Client: The target is the MI domain of Arabidopsis thaliana MA3 domain-containing translation regulatory factor 3.

Target sequence: DAKDKISNLLEEYESSGLVSEACKCIHELGMPFFNHEVVKKALVMGMEKKKDKMMLDLLQESFSEGLITTNQMTKGFTRVKDGLEDLALDIPNAKEKFNDYVEYGKKNGWVSSSFLTSLTE

Starting minibinder: SADVERVVAIFRELGKDDEKYLSFLKFVRKNAKDKYLRAIAQEMIEDYEAQGPAALEEIIYNLKQSAPKFRIGFIKEYEKWNPQN

The predicted pose of the binder on its target:
């Protein structure tokens, strides 16, 4: 149920492009212990739909407002990393895309500069 | 609000003893009727196992940002787990 609500939120954002409305929805959901799922689904959706900038913009705005914390970012990135082999079955360049996302996150302070970009390569 | 103050007091007291902290969260994960509350407890256990006592302040921050029903849920589970406090 929490995963479904987050998926619906992100699908609405993809359609609207309204970052501030999406951040408001994340806050109003009242489920911050699942913000790592927002991170995970946004990254995966960015890969799948070639909407990298749109999803990274949402994550950056959520981070800058204090809505999603560094710990929640790290947890979400780790969940994507742990599933990369499965993602690569459907998205051939998933590992390369994920490495790009991690570098973007390091530059913007979402994750530690020592975050391991790939344990499964 | 009273639910915020109560849940913060509970978690700060639990945070003084790692064994009590994890015992309570494992109780919630196993026994709470609300599946969301069980899932939140699982996330809290994972955060604590990854970060140790340093996770406490973020857990408290997230409880304050949570819908009131989840704070109230943790308070009720605490009273079942430790009814004399």

All structures and binding effects here come from computational prediction, not from experiments.

What does p.Asp47Thr/p.Asn62Val do to the binder in the first round?

Consultant: It is predicted to diminish binding, so the starting design remains the template. In binder helix 3, Asp47 forms a salt bridge with target Lys75, which the neutral threonine hardly reaches. In helix 4, valine keeps Asn62's contact with target Pro32 and Phe33 but cannot replace its hydrogen bond to Gln72. Either polar loss could contribute.

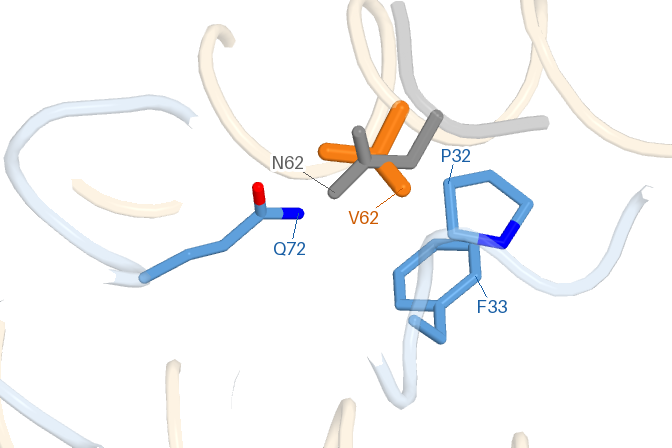
The change p.Asn62Val, with the old side chain gray, the new one orange, and target Pro32, Phe33 and Gln72 blue. The close-ups each come from a single predicted structure, whose polar contacts are dashed; the text follows the consensus of the predictions, so the two can differ.

Client: How about p.Ala39Gly/p.Ile59Gln?

Consultant: This pair outperforms the start in silico and becomes the template. Glycine in helix 3 gives up most of alanine's contact with target Phe34, while glutamine in helix 4 rests against target Phe33 as isoleucine does. Binder Glu58 also loses its hold on target Thr69. These contacts do not explain the gain.

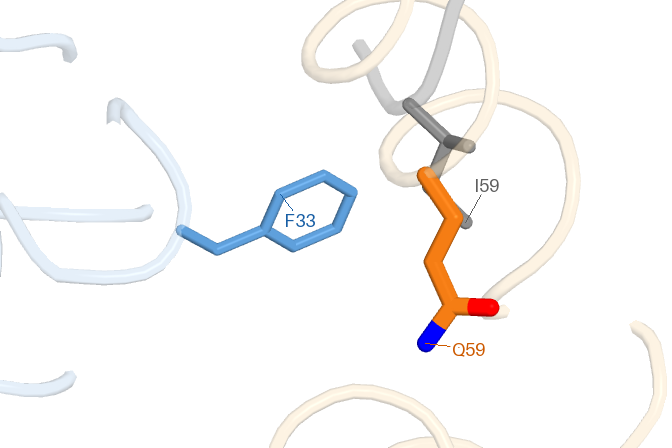
The change p.Ile59Gln beside target Phe33.

Client: What happens with p.Gln65Phe/p.Ser66Trp?

Consultant: The design is predicted to bind far worse, and both changes are dropped. At the end of helix 4, phenylalanine keeps glutamine's contact with target Pro32 and adds His27. In the following loop, tryptophan presses on target Pro32 and Phe33, which serine only grazes. However, binder Met44 and Gln59 lose Phe33, suggesting that the added bulk disturbs the existing fit.

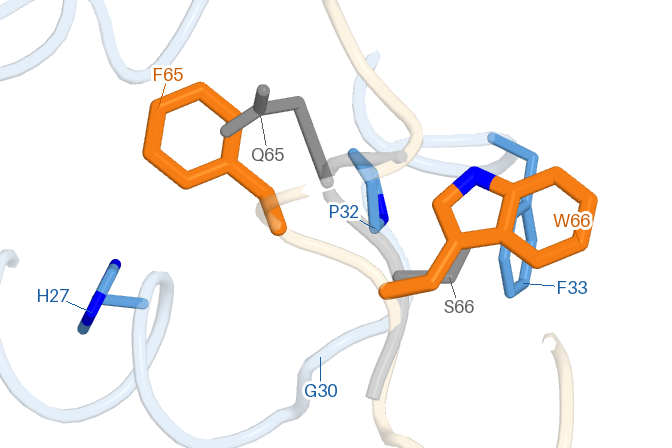
The changes p.Gln65Phe/p.Ser66Trp near target His27, Gly30, Pro32 and Phe33.

Client: And p.Lys35Met/p.Gly39Ile/p.Gln65Trp?

Consultant: That is computed to be strongly unfavorable, so the template stays. In helix 3, uncharged methionine forfeits Lys35's salt bridge to target Asp1. Isoleucine reaches target Phe34, while binder Glu43 loses that contact. Tryptophan extends beyond target Pro32 to His27 and Leu67. This round and the previous one both put an aromatic ring at binder position 65, which may crowd the interface, though neither isolates it.

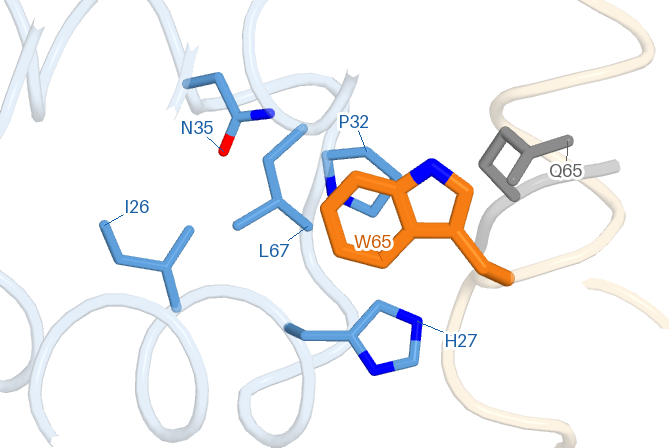
The change p.Gln65Trp among target Ile26, His27, Pro32, Asn35 and Leu67.

Client: Where does p.Tyr36Asp/p.Tyr61Arg/p.Gln84Asn land?

Consultant: It is predicted to boost binding, and all three changes carry forward. Tyr36 in binder helix 3 lies against target Asp1, Ala2, Lys5 and Met31. The smaller aspartate retains Asp1 and Met31 and hydrogen-bonds to the Ala2 backbone. Arginine in helix 4 loses tyrosine's faint touch on target Thr69, and binder loop position 84 has no lasting contact either way. The new hydrogen bond may help, but the credit cannot be divided.

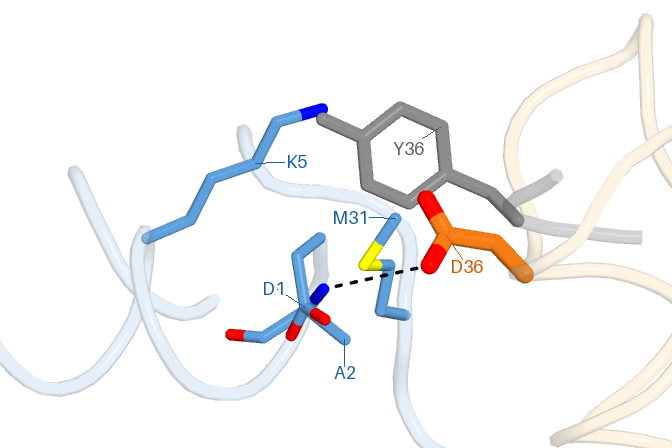
The change p.Tyr36Asp with target Asp1, Ala2, Lys5 and Met31.

Client: What of p.Gln59Leu/p.Asn62Asp?

Consultant: It slightly underperforms the template in silico and is set aside. In helix 4, leucine only skims target Phe33, where glutamine makes fuller contact. Aspartate stays against target Pro32 and Phe33 like asparagine, but brings a charge to that nonpolar surface. Either effect might account for the small cost.

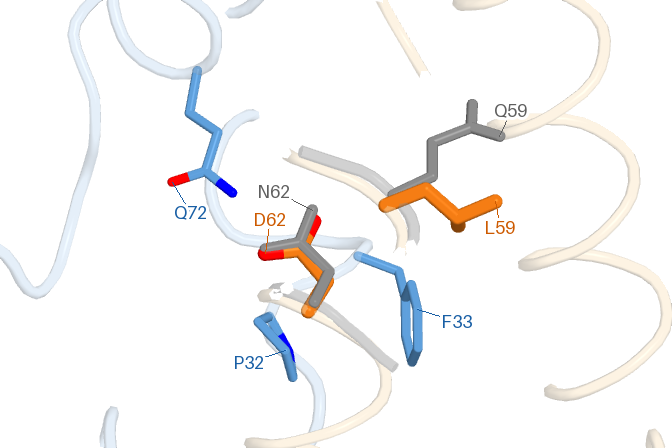
The changes p.Gln59Leu/p.Asn62Asp near target Pro32, Phe33 and Gln72.

Client: What does p.Glu46Gln do alone?

Consultant: Predicted binding is about the same, so the template keeps glutamate. Its salt bridge from helix 3 to target Arg79 becomes a hydrogen bond with glutamine. A neutral polar partner seems sufficient here, perhaps because binder Glu43 also pairs with that arginine.

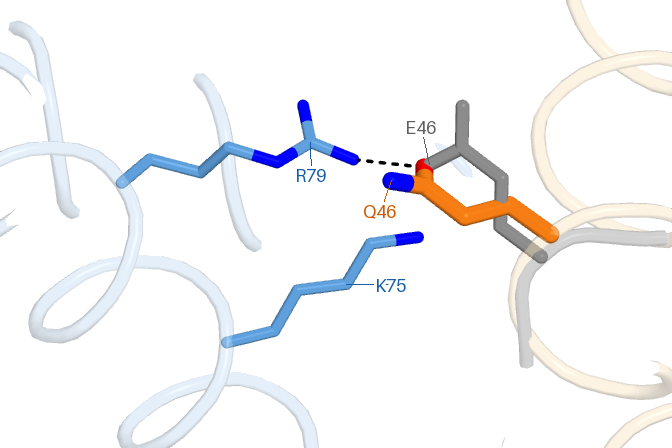
The change p.Glu46Gln beside target Lys75 and Arg79.

Client: And p.Ala67Gly?

Consultant: It is computed to be neutral and is not adopted. With either residue, this binder loop forms a backbone-to-backbone hydrogen bond with target Gly30. That bond needs no side chain, which probably makes the methyl group dispensable.

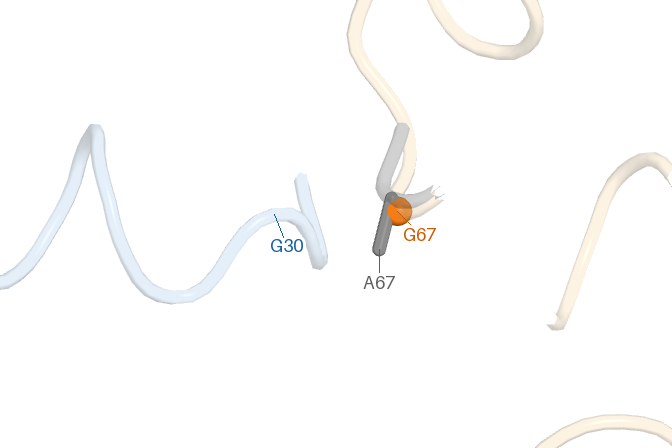
The change p.Ala67Gly next to target Gly30.

Client: How does p.Gln59His/p.Leu63Val fare?

Consultant: It roughly matches the template in silico, and the template stands. Both helix 4 positions contact target Phe33 before and after, so the ring appears to accept some variation in its neighbors. Binder Glu58 trades its hydrogen bond to target Asn71 for one to Gln72, possibly an even exchange.

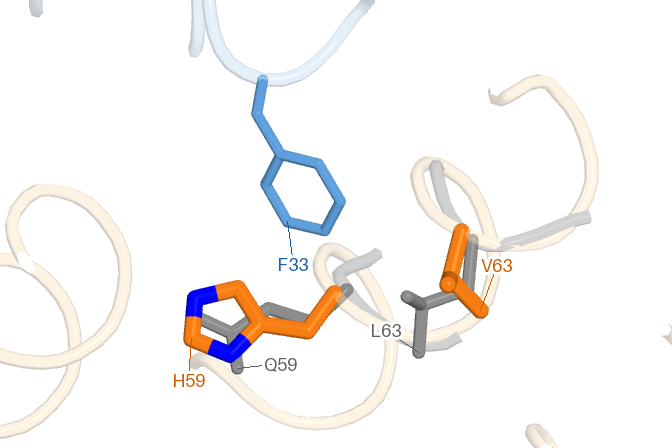
The changes p.Gln59His/p.Leu63Val around target Phe33.

Client: What comes of p.Asp3Glu/p.Gly39Ala/p.Pro53Ser?

Consultant: The design is expected to bind about equally well, and nothing carries forward. Binder positions 3 and 53, in helices 1 and 4, have no persistent target contact in either form. Alanine restores the contact with target Phe34 that glycine nearly lacks, while binder Asp36 loses its bond to target Ala2. The two effects may offset each other.

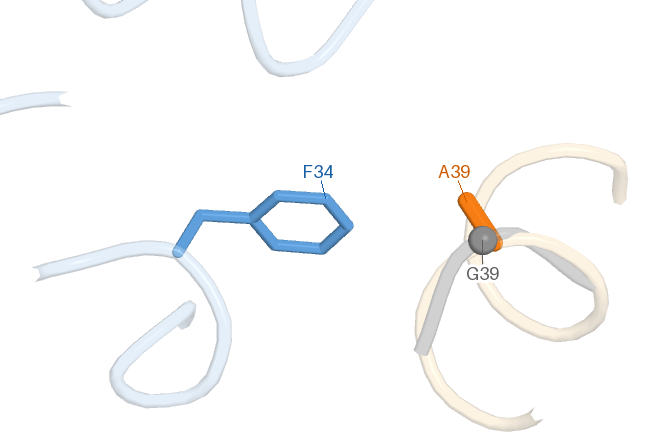
The change p.Gly39Ala beside target Phe34.

Client: And the round with p.Lys35Ser/p.Ala50Lys/p.Gln65Met?

Consultant: It is predicted to leave binding essentially unchanged, so the template holds. In helix 3, position 35 only brushes target Asp1 as lysine or serine, and position 50 stays out of contact. Methionine, like glutamine, lightly touches target Gly30 and Pro32, and it also grazes His27. A flexible chain may fit this edge more easily than an aromatic ring.

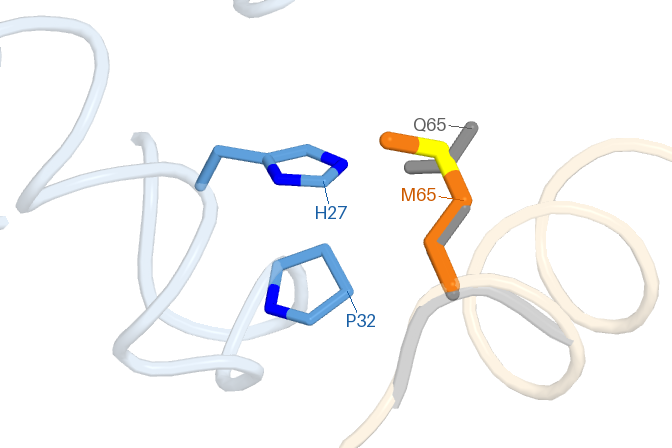
The change p.Gln65Met near target His27 and Pro32.

Client: What is the effect of p.Ile40Tyr?

Consultant: The variant is expected to be a weaker binder, so isoleucine stays. From helix 3, Ile40 nestles against target Phe33 and Phe34. Tyrosine keeps both and reaches target Met31, but binder Asp36 loses Met31 and binder Glu58 sits less closely against target Asn71. The longer, more polar side chain probably fits less well and shifts its neighbors.

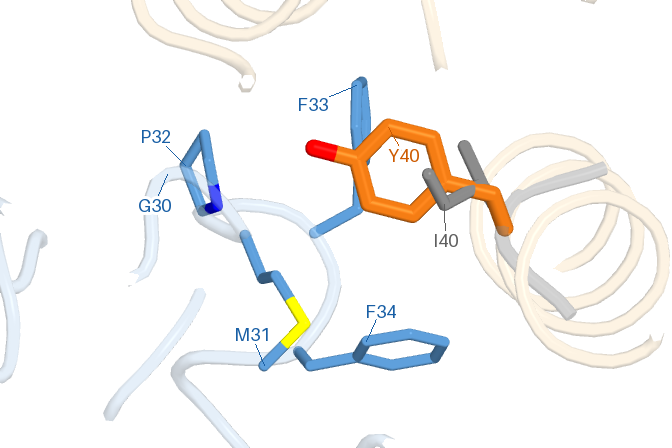
The change p.Ile40Tyr with target Gly30, Met31, Pro32, Phe33 and Phe34.

Client: How about p.Arg29Glu/p.Gly39Ala/p.Phe74Leu?

Consultant: This set is computed to be unfavorable and is discarded. Alanine again firms up contact with target Phe34, while binder positions 29 and 74, in helices 2 and 5, have no stable target contact before or after. Since alanine also appears in a neutral round, the other changes may act through the binder's own fold, but the contacts leave the cause open.

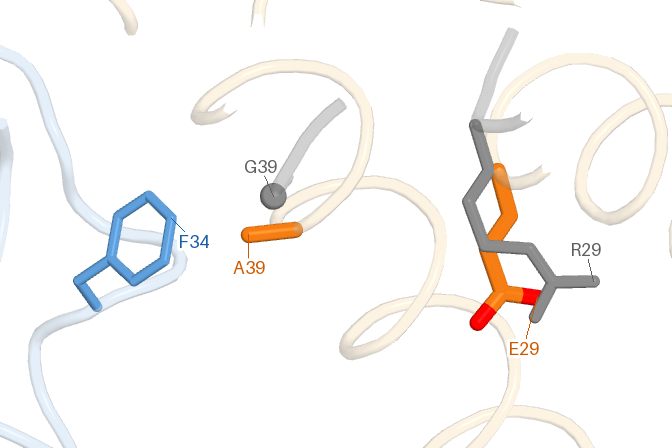
The changes p.Arg29Glu/p.Gly39Ala, shown with target Phe34.

Client: What does p.Asp36Thr give?

Consultant: It performs on a par with the template in silico, and aspartate is retained. Threonine in helix 3 gives up the contact with target Asp1 and the bond to the Ala2 backbone, and only skims Met31 and Phe34. That hydrogen bond therefore looks dispensable, which weakens it as an explanation for the earlier gain.

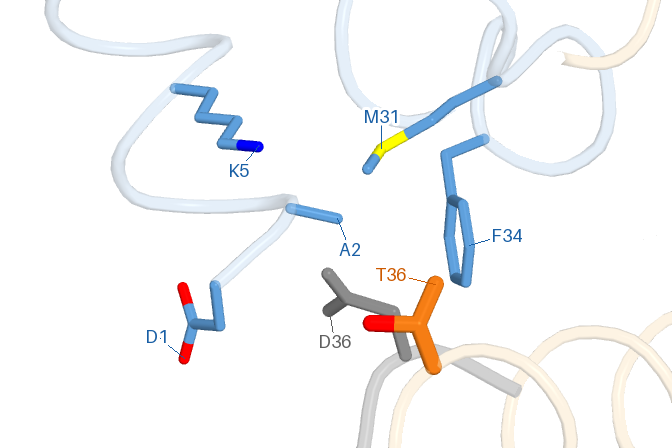
The change p.Asp36Thr among target Asp1, Ala2, Lys5, Met31 and Phe34.

Client: And p.Ala55Ile?

Consultant: It is predicted to bind slightly better and becomes the template. Alanine in helix 4 makes no sustained target contact, whereas isoleucine reaches target Asn71, and binder Glu58 settles against target Thr69. The larger aliphatic side chain plausibly fills some spare room at the interface.

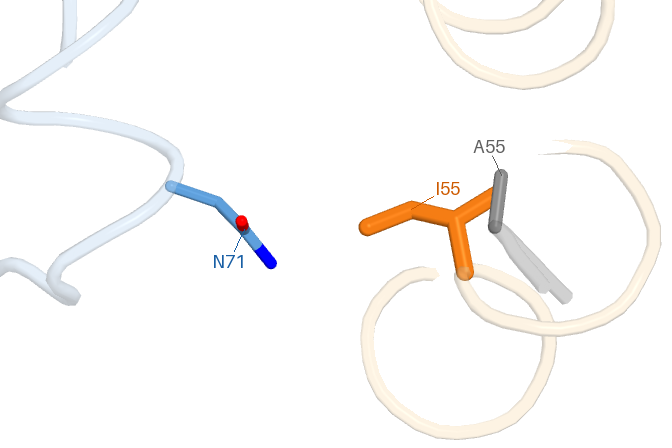
The change p.Ala55Ile beside target Asn71.

Client: What about p.Ile40Tyr/p.Asp47Trp/p.Gln59Phe?

Consultant: It underperforms in silico, leaving the template as it is. In helix 3, tyrosine again adds target Met31. Tryptophan spreads over target Phe33, His36, Asn71, Gln72 and Lys75 and hydrogen-bonds to the Phe33 backbone, but sacrifices aspartate's salt bridge to Lys75. Phenylalanine in helix 4 keeps glutamine's contact with target Phe33. Binder Glu43 also loses its bridge to target Arg79, and binder Ile55 loses target Asn71. Lost charge pairing may contribute, as may the tyrosine, which is computed to be unfavorable alone.

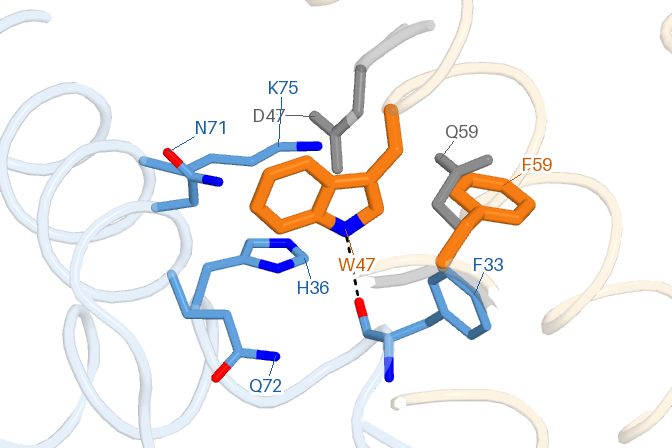
The changes p.Asp47Trp/p.Gln59Phe with target Phe33, His36, Asn71, Gln72 and Lys75.

Client: Which design comes out best overall?

Consultant: The one carrying p.Tyr36Asp/p.Ala39Gly/p.Ala55Ile/p.Ile59Gln/p.Tyr61Arg/p.Gln84Asn. It is expected to be a far stronger binder than the start, and its interface is predicted with confidence.

Its sequence is: SADVERVVAIFRELGKDDEKYLSFLKFVRKNAKDKDLRGIAQEMIEDYEAQGPAILEEQIRNLKQSAPKFRIGFIKEYEKWNPNN

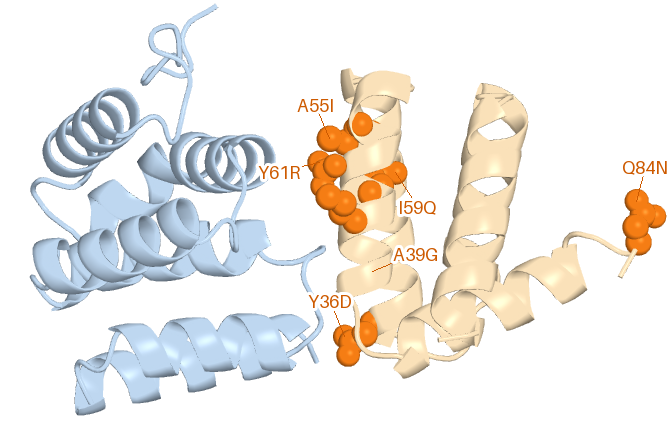
The whole final complex, with the target pale blue, the binder pale orange, and side chains that differ from the start as orange spheres.

Client: So what does this target want from a binder?

Consultant: The predictions favor a close fit around the target loop from Gly30 to Phe34. Binder Ile40, Met44 and Leu63 give target Phe33 nonpolar partners, flanked by the neutral amides of binder Gln59 and Asn62, although histidine at 59 with valine at 63 serves about as well. Binder Phe70 covers target Met31, and the backbone at binder position 67 bonds to target Gly30 with either alanine or glycine.

Beside that patch, they favor acidic binder residues at 43 and 47 facing the target's basic Lys75 and Arg79, with glutamate or glutamine at 46. Binder Glu58 hydrogen-bonds to target Thr69 and Asn71, and isoleucine at binder position 55 adds a slight benefit. Binder position 36 accepts aspartate or threonine. The roles of binder Glu43, Met44, Glu58 and Phe70 rest on modelled contacts alone, since no round varies them.

The predictions disfavor tyrosine at binder position 40 and, on the evidence of combined changes only, aromatic bulk at 65 and 66 or loss of the acid at 47. Large rings at these positions touch more of the target, yet the designs carrying them are predicted to bind worse.